Scientist: The target is a DUF995 domain-containing protein from Paracoccaceae, possibly just one domain of it: MRIVTEADFREHVVDRRAVGRNGDWNLSRSNGRLQGIYGGRQFKGMWRWSNVNWCRKGTLGGAMVDDCWRLEIDGGKLRVAPAKGGNTYTYRLN

The starting minibinder is: DETWDDIFERFMRELYRAARRQLRQRGVNGPVSQETINQMIERIEDEELDELFGSLGPAYAAWAAREAN

This is the structural model for those sequences.
Amino acid sequence: MRIVTEADFREHVVDRRAVGRNGDWNLSRSNGRLQGIYGGRQFKGMWRWSNVNWCRKGTLGGAMVDDCWRLEIDGGKLRVAPAKGGNTYTYRLN
Amino acid sequence: DETWDDIFERFMRELYRAARRQLRQRGVNGPVSQETINQMIERIEDEELDELFGSLGPAYAAWAAREAN
Repeated sequence: MRIVTEADFREHVVDRRAVGRNGDWNLSRSNGRLQGIYGGRQFKGMWRWSNVNWCRKGTLGGAMVDDCWRLEIDGGKLRVAPAKGGNTYTYRLN
Repeated sequence: DETWDDIFERFMRELYRAARRQLRQRGVNGPVSQETINQMIERIEDEELDELFGSLGPAYAAWAAREAN
């Protein structure tokens, strides 16, 4: 199922830890905080829904991150793909 | 009305303040590079960030309600 609304994102993903490979994880909180580890580095920032995309902004290892992703959910798996193209990542929702 | 960008800037300001406070606690009281600040930000624990962000919750909720209309 492609997630294209904030309501669906809040229903299926918010407050559920998305666990990836090598200790990476992320968690979108209902209050707008985004926390996690990406590539072994701590992310400090926020998420927002924009149009049909999940967007994040914050610091990751000293660099400012500001990007948007397309989301799909299937049987407890969350697939994320950059809105501008690039590698797709898969997480297991807990 | 406060925008999402305004709320993000407030969060970043509080994050930088927390990093400076941690540096002072470690005896670093003079000017520091942006790189040093960024390294300290990465070390701030999730519990402290929960407190920081908790104070922004009402502003975020108000923004979200306006965007739903």

Where do they meet?

Colleague: The binder's three helices face a site made mostly of strands, with target M46, M64 and several glycines among basic residues such as R33, R41, K44 and K57. Every structure here, and every gain, loss or unchanged result, is a computational estimate rather than a measurement.

Scientist: What does L15F do in helix 1?

Colleague: It is predicted to bind much worse. Leucine only grazes target K44, while phenylalanine rests against it, but binder E42 loses its salt bridge to target R41. The ring may disturb the fit nearby.

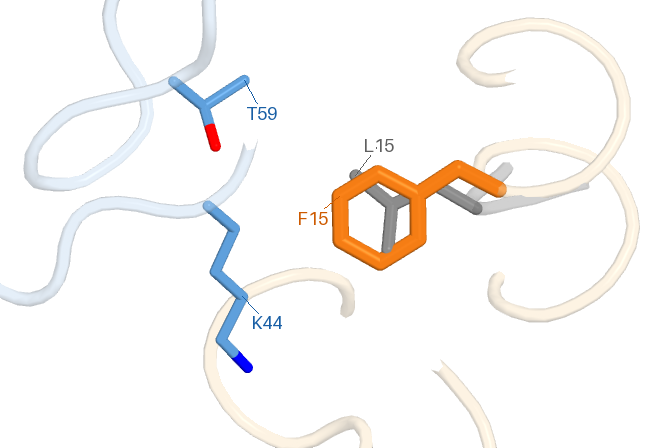
L15F beside target K44 and T59, with the old side chain gray, the new one orange and target residues blue. Only one of the repeated predictions is pictured each time, with dashes for its possible hydrogen bonds; some don't hold up in repeat predictions, and the text doesn't count them.

Scientist: And F8T, in the same helix?

Colleague: That mutation is expected to reduce affinity sharply. Phenylalanine covers target M46, K57, G58 and M64; threonine reaches only K57. A polar group may suit this largely nonpolar patch poorly.

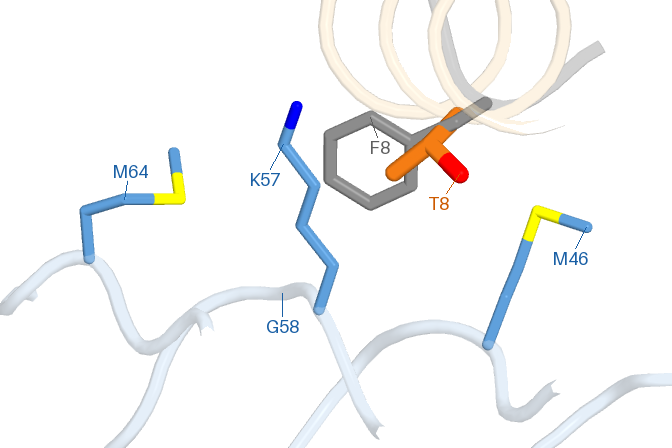
F8T with target M46, K57, G58 and M64.

Scientist: What about F8E with D50E in helix 3?

Colleague: The pair is predicted to destabilize the complex greatly. E8 forms a salt bridge with target K57 but leaves the methionines, while E50 preserves the bridges to target R29 and R33. Position 8 is the likelier cause, though neither mutation is isolated.

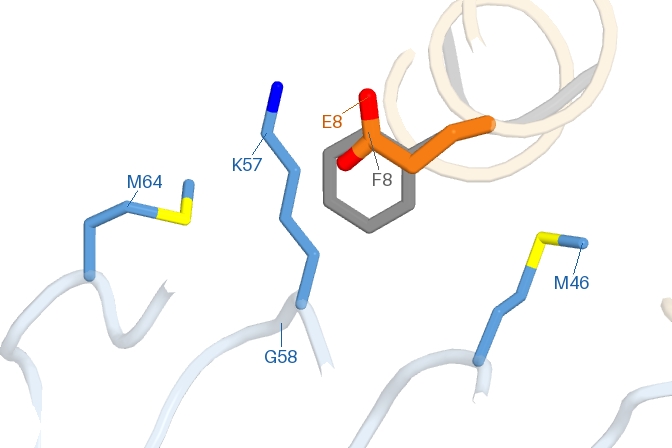
F8E with target M46, K57, G58 and M64.

Scientist: How does I44A fare, in the loop after helix 2?

Colleague: Predicted affinity is about the same, so the parent sequence stays. Both residues hydrogen-bond to target K44 through their backbone, which probably makes the side chain secondary.

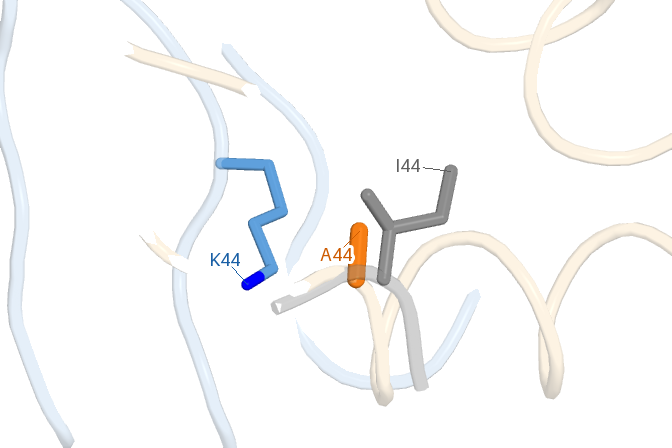
I44A beside target K44.

Scientist: Suppose F11Q comes with L49E?

Colleague: That variant is predicted to bind far worse. In the parent sequence, F11 lies against target K44 and G45, and L49 against R33 and K44. The variant cannot be placed reliably, so its contacts are unknown. Losing two hydrophobic side chains is a plausible cause.

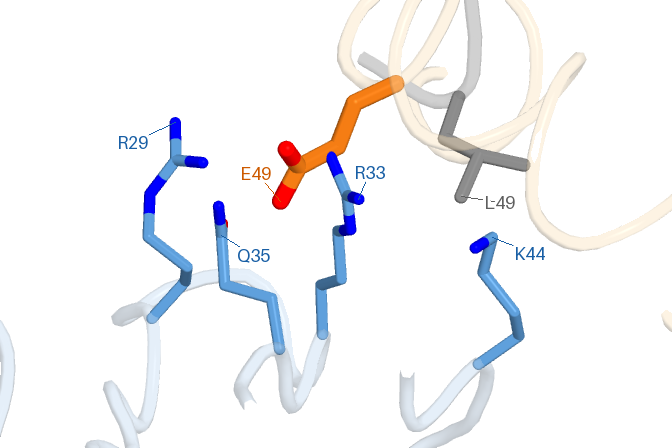
L49E, overlaid on the parent sequence's pose, with target R29, R33, Q35 and K44.

Scientist: What happens with L15W and D46Y?

Colleague: Together they are expected to reduce affinity greatly. W15 leans on target K44. Y46 meets target Q35 and K44 but gives up aspartate's salt bridge and backbone hydrogen bond to R33. Binder E42 again loses target R41. Two rings around one lysine may crowd it.

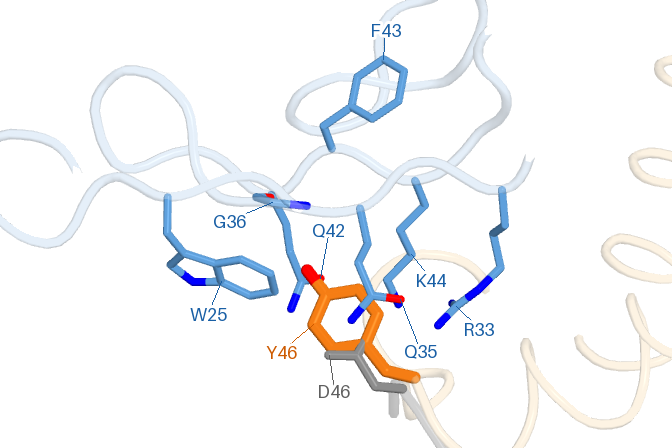
D46Y near target R33, Q35 and K44.

Scientist: And D46E with F53Y, both in helix 3?

Colleague: Little change in affinity is predicted, and neither is kept. E46 retains the bridge to target R33 and hydrogen-bonds to Q35. F53 touches target N31, G32, R33 and M46; tyrosine shifts to R33 and G45, bonding to the G45 backbone. Binder D50 loses its bridge to target R29, so gains and losses may cancel.

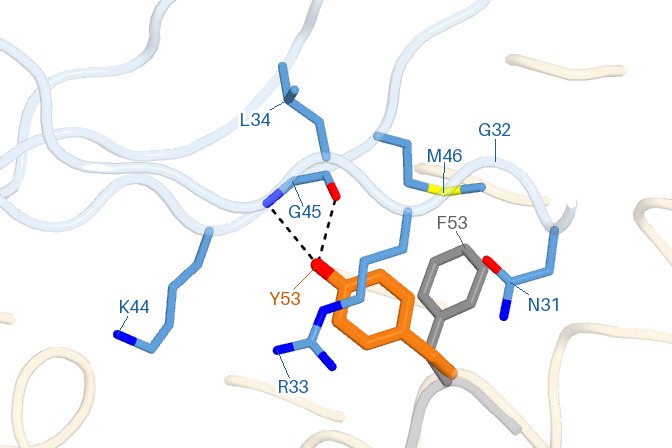
F53Y near target N31, R33, G45 and M46.

Scientist: What does F11K do?

Colleague: It is predicted to destabilize the complex markedly. Lysine touches target M46 in place of K44 and G45, and binder E42 loses its bridge to target R41 and its backbone bond to K44. A positive charge is probably unwelcome on so basic a surface.

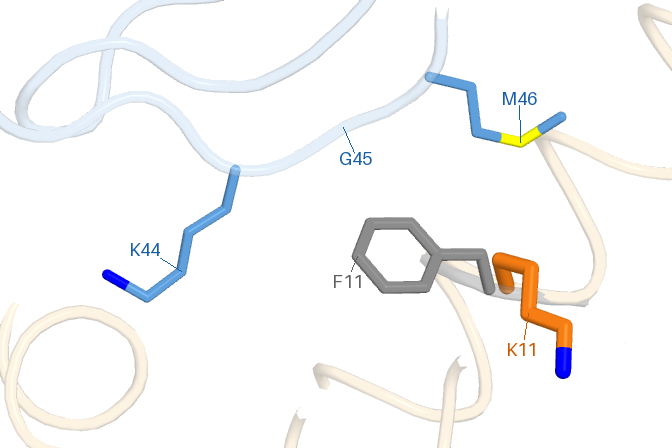
F11K with target K44, G45 and M46.

Scientist: How about F8A with F53Y?

Colleague: This variant is predicted to bind better and becomes the parent sequence. A8 touches only target K57. Y53 lies against target R33, Q35 and G45 and hydrogen-bonds to the L34 and G45 backbone, although binder D46 lets go of R33. Neither mutation can be credited alone, but the ring at position 8 is evidently dispensable here. Alanine may fit where polar residues do not, or tyrosine may compensate.

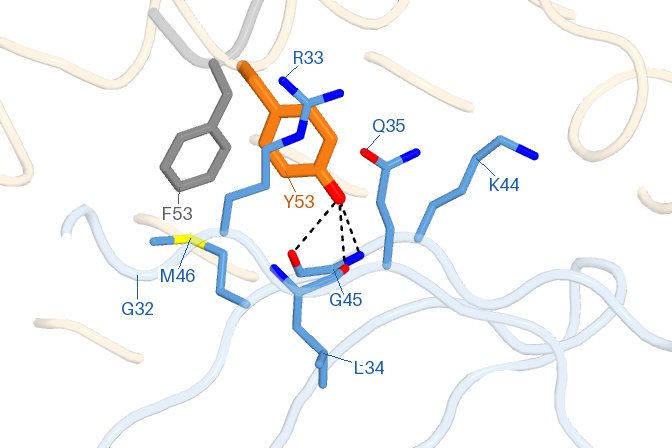
F53Y near target R33, L34, Q35 and G45.

Scientist: From there, what do L15F and Y53Q do?

Colleague: A large drop in affinity is expected. F15 adds target T59 to leucine's contact with K44. Q53 stays against target R33 but trades tyrosine's backbone bonds for one to N31. Since L15F alone is already unfavorable in the predictions, glutamine's share is unclear.

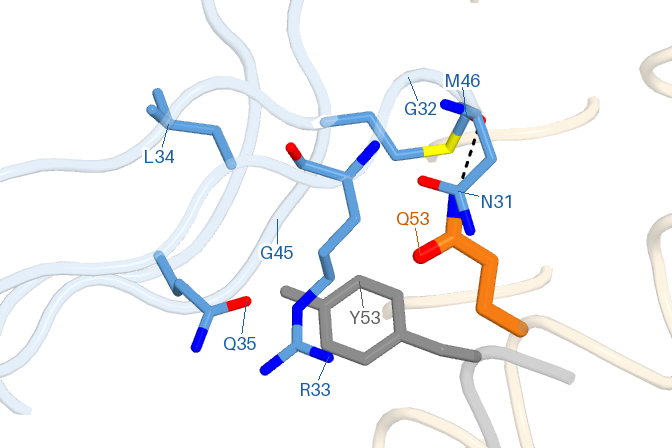
Y53Q near target N31, R33, L34 and G45.

Scientist: And E42R in helix 2, with Y60I in helix 3?

Colleague: They are predicted to destabilize the complex severely. Glutamate bridges to target R41 and makes hydrogen bonds with Q42 and K44; arginine merely brushes those last two and may be repelled by R41. I60 keeps target M46 but loses tyrosine's contacts with N31 and G32. Either mutation could contribute.

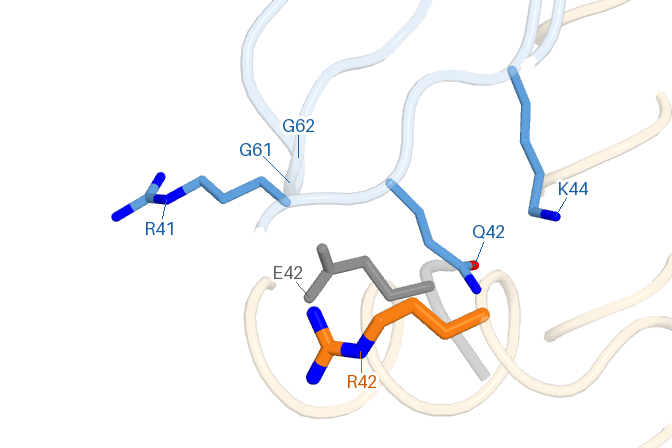
E42R near target R41, Q42 and K44.

Scientist: What about E42F alone?

Colleague: It is predicted to bind much worse. Phenylalanine rests on target Q42, without the salt bridge or either hydrogen bond. That suggests glutamate's polar network matters more than bulk.

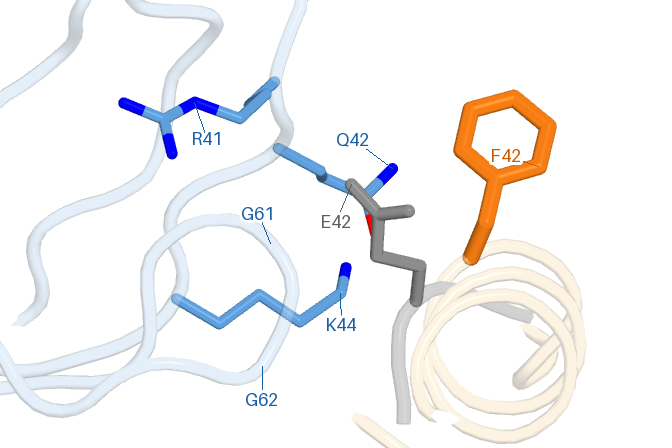
E42F near target R41, Q42 and K44.

Scientist: What does L49V do in helix 3?

Colleague: It is expected to enhance affinity, and it joins the parent sequence. Leucine at this point touches only target K44, whereas valine touches R33 too. Binder D46 regains its bridge to target R33 and bonds to Q35. The shorter hydrophobic side chain may let the helix settle closer.

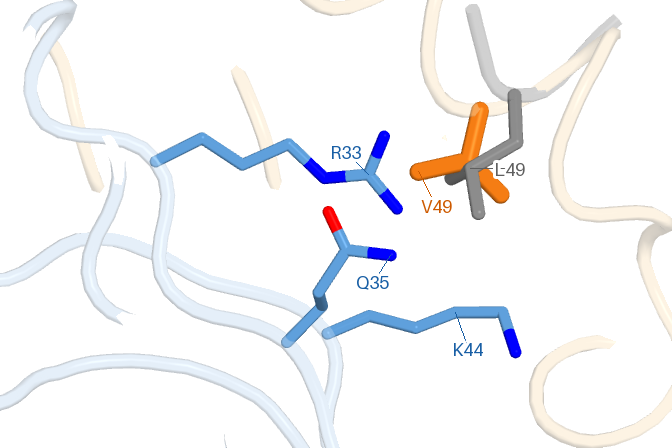
L49V with target R33, Q35 and K44.

Scientist: And D5G, early in helix 1?

Colleague: That variant is predicted to bind worse. Aspartate bridges to target K57, though it also sits near the like charge of target D66. Glycine hardly reaches K57 and may loosen the helix, apparently outweighing any relief from repulsion.

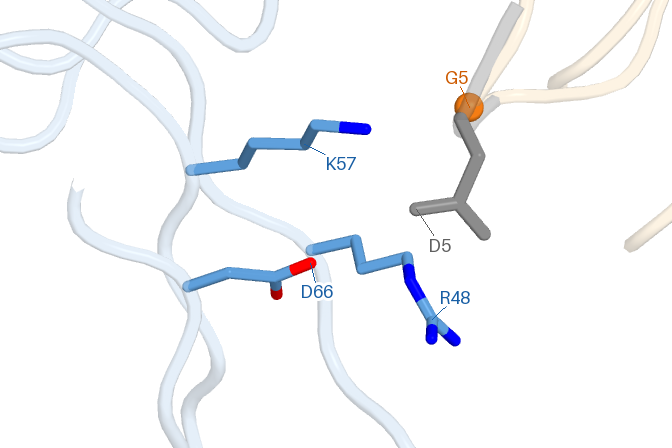
D5G with target R48, K57 and D66.

Scientist: What about its neighbor, W4F?

Colleague: Predicted affinity is essentially unchanged, so tryptophan stays. Phenylalanine keeps the contacts with target M46, W47, R48 and K57 but cannot donate the hydrogen bond to the W47 backbone. Aromatic packing seems to count for more than that bond.

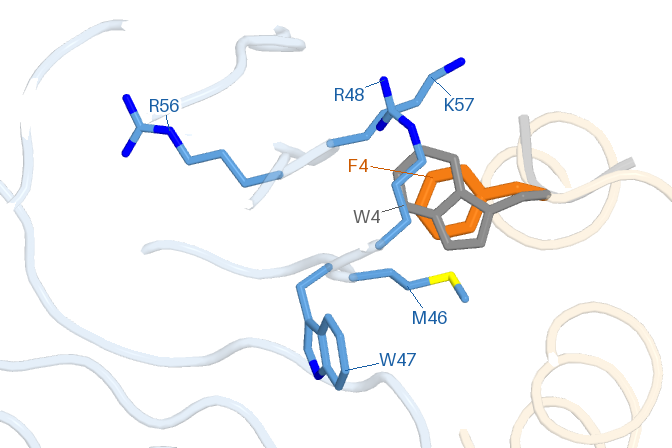
W4F near target M46, W47, R48 and K57.

Scientist: How do M12K in helix 1 and Y53L fare?

Colleague: They are expected to reduce affinity substantially. Methionine spans target K57, G58, T59 and M64; lysine keeps only T59 and M64 and brings a like charge toward K57. L53 still touches target R33 and M46, but loses the bonds tyrosine now makes to the N31 and R33 backbone. The two effects cannot be separated.

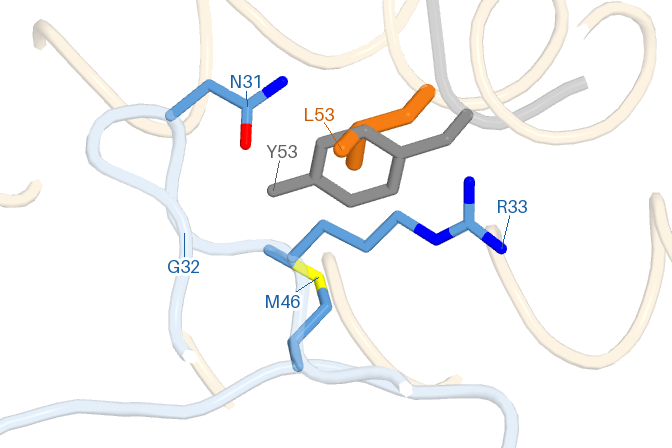
Y53L with target N31, G32, R33 and M46.

Scientist: Which design is best overall?

Colleague: The one carrying F8A, L49V and F53Y, which has a confidently modelled interface and is predicted to bind far better than the start: DETWDDIAERFMRELYRAARRQLRQRGVNGPVSQETINQMIERIEDEEVDELYGSLGPAYAAWAAREAN

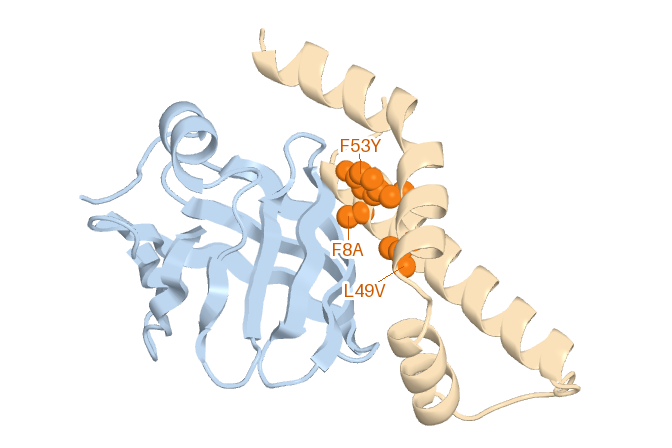
The final complex, with the target pale blue, the binder pale orange and side chains that differ from the start as orange spheres.

Scientist: So what does this target want from a binder?

Colleague: The predictions favor acidic residues facing its basic ones: binder E42 at target R41, D5 at K57, and probably D46 and D50 at R33 and R29. Between them, they favor hydrophobic contact: an aromatic at binder position 4 by target M46 and R48, F11 over target G45, and modestly sized L15 and V49 against target K44. Binder A8 and Y53 are favored as a pair. Binder M12 and Y60 also line the interface, though each is changed only alongside another mutation, and binder position 44 seems to contribute mainly its backbone.

On the binder, the predictions argue against large rings at 15, threonine or glutamate at 8, glycine at 5, losing the acid at 42, and adding positive charge opposite this already basic site.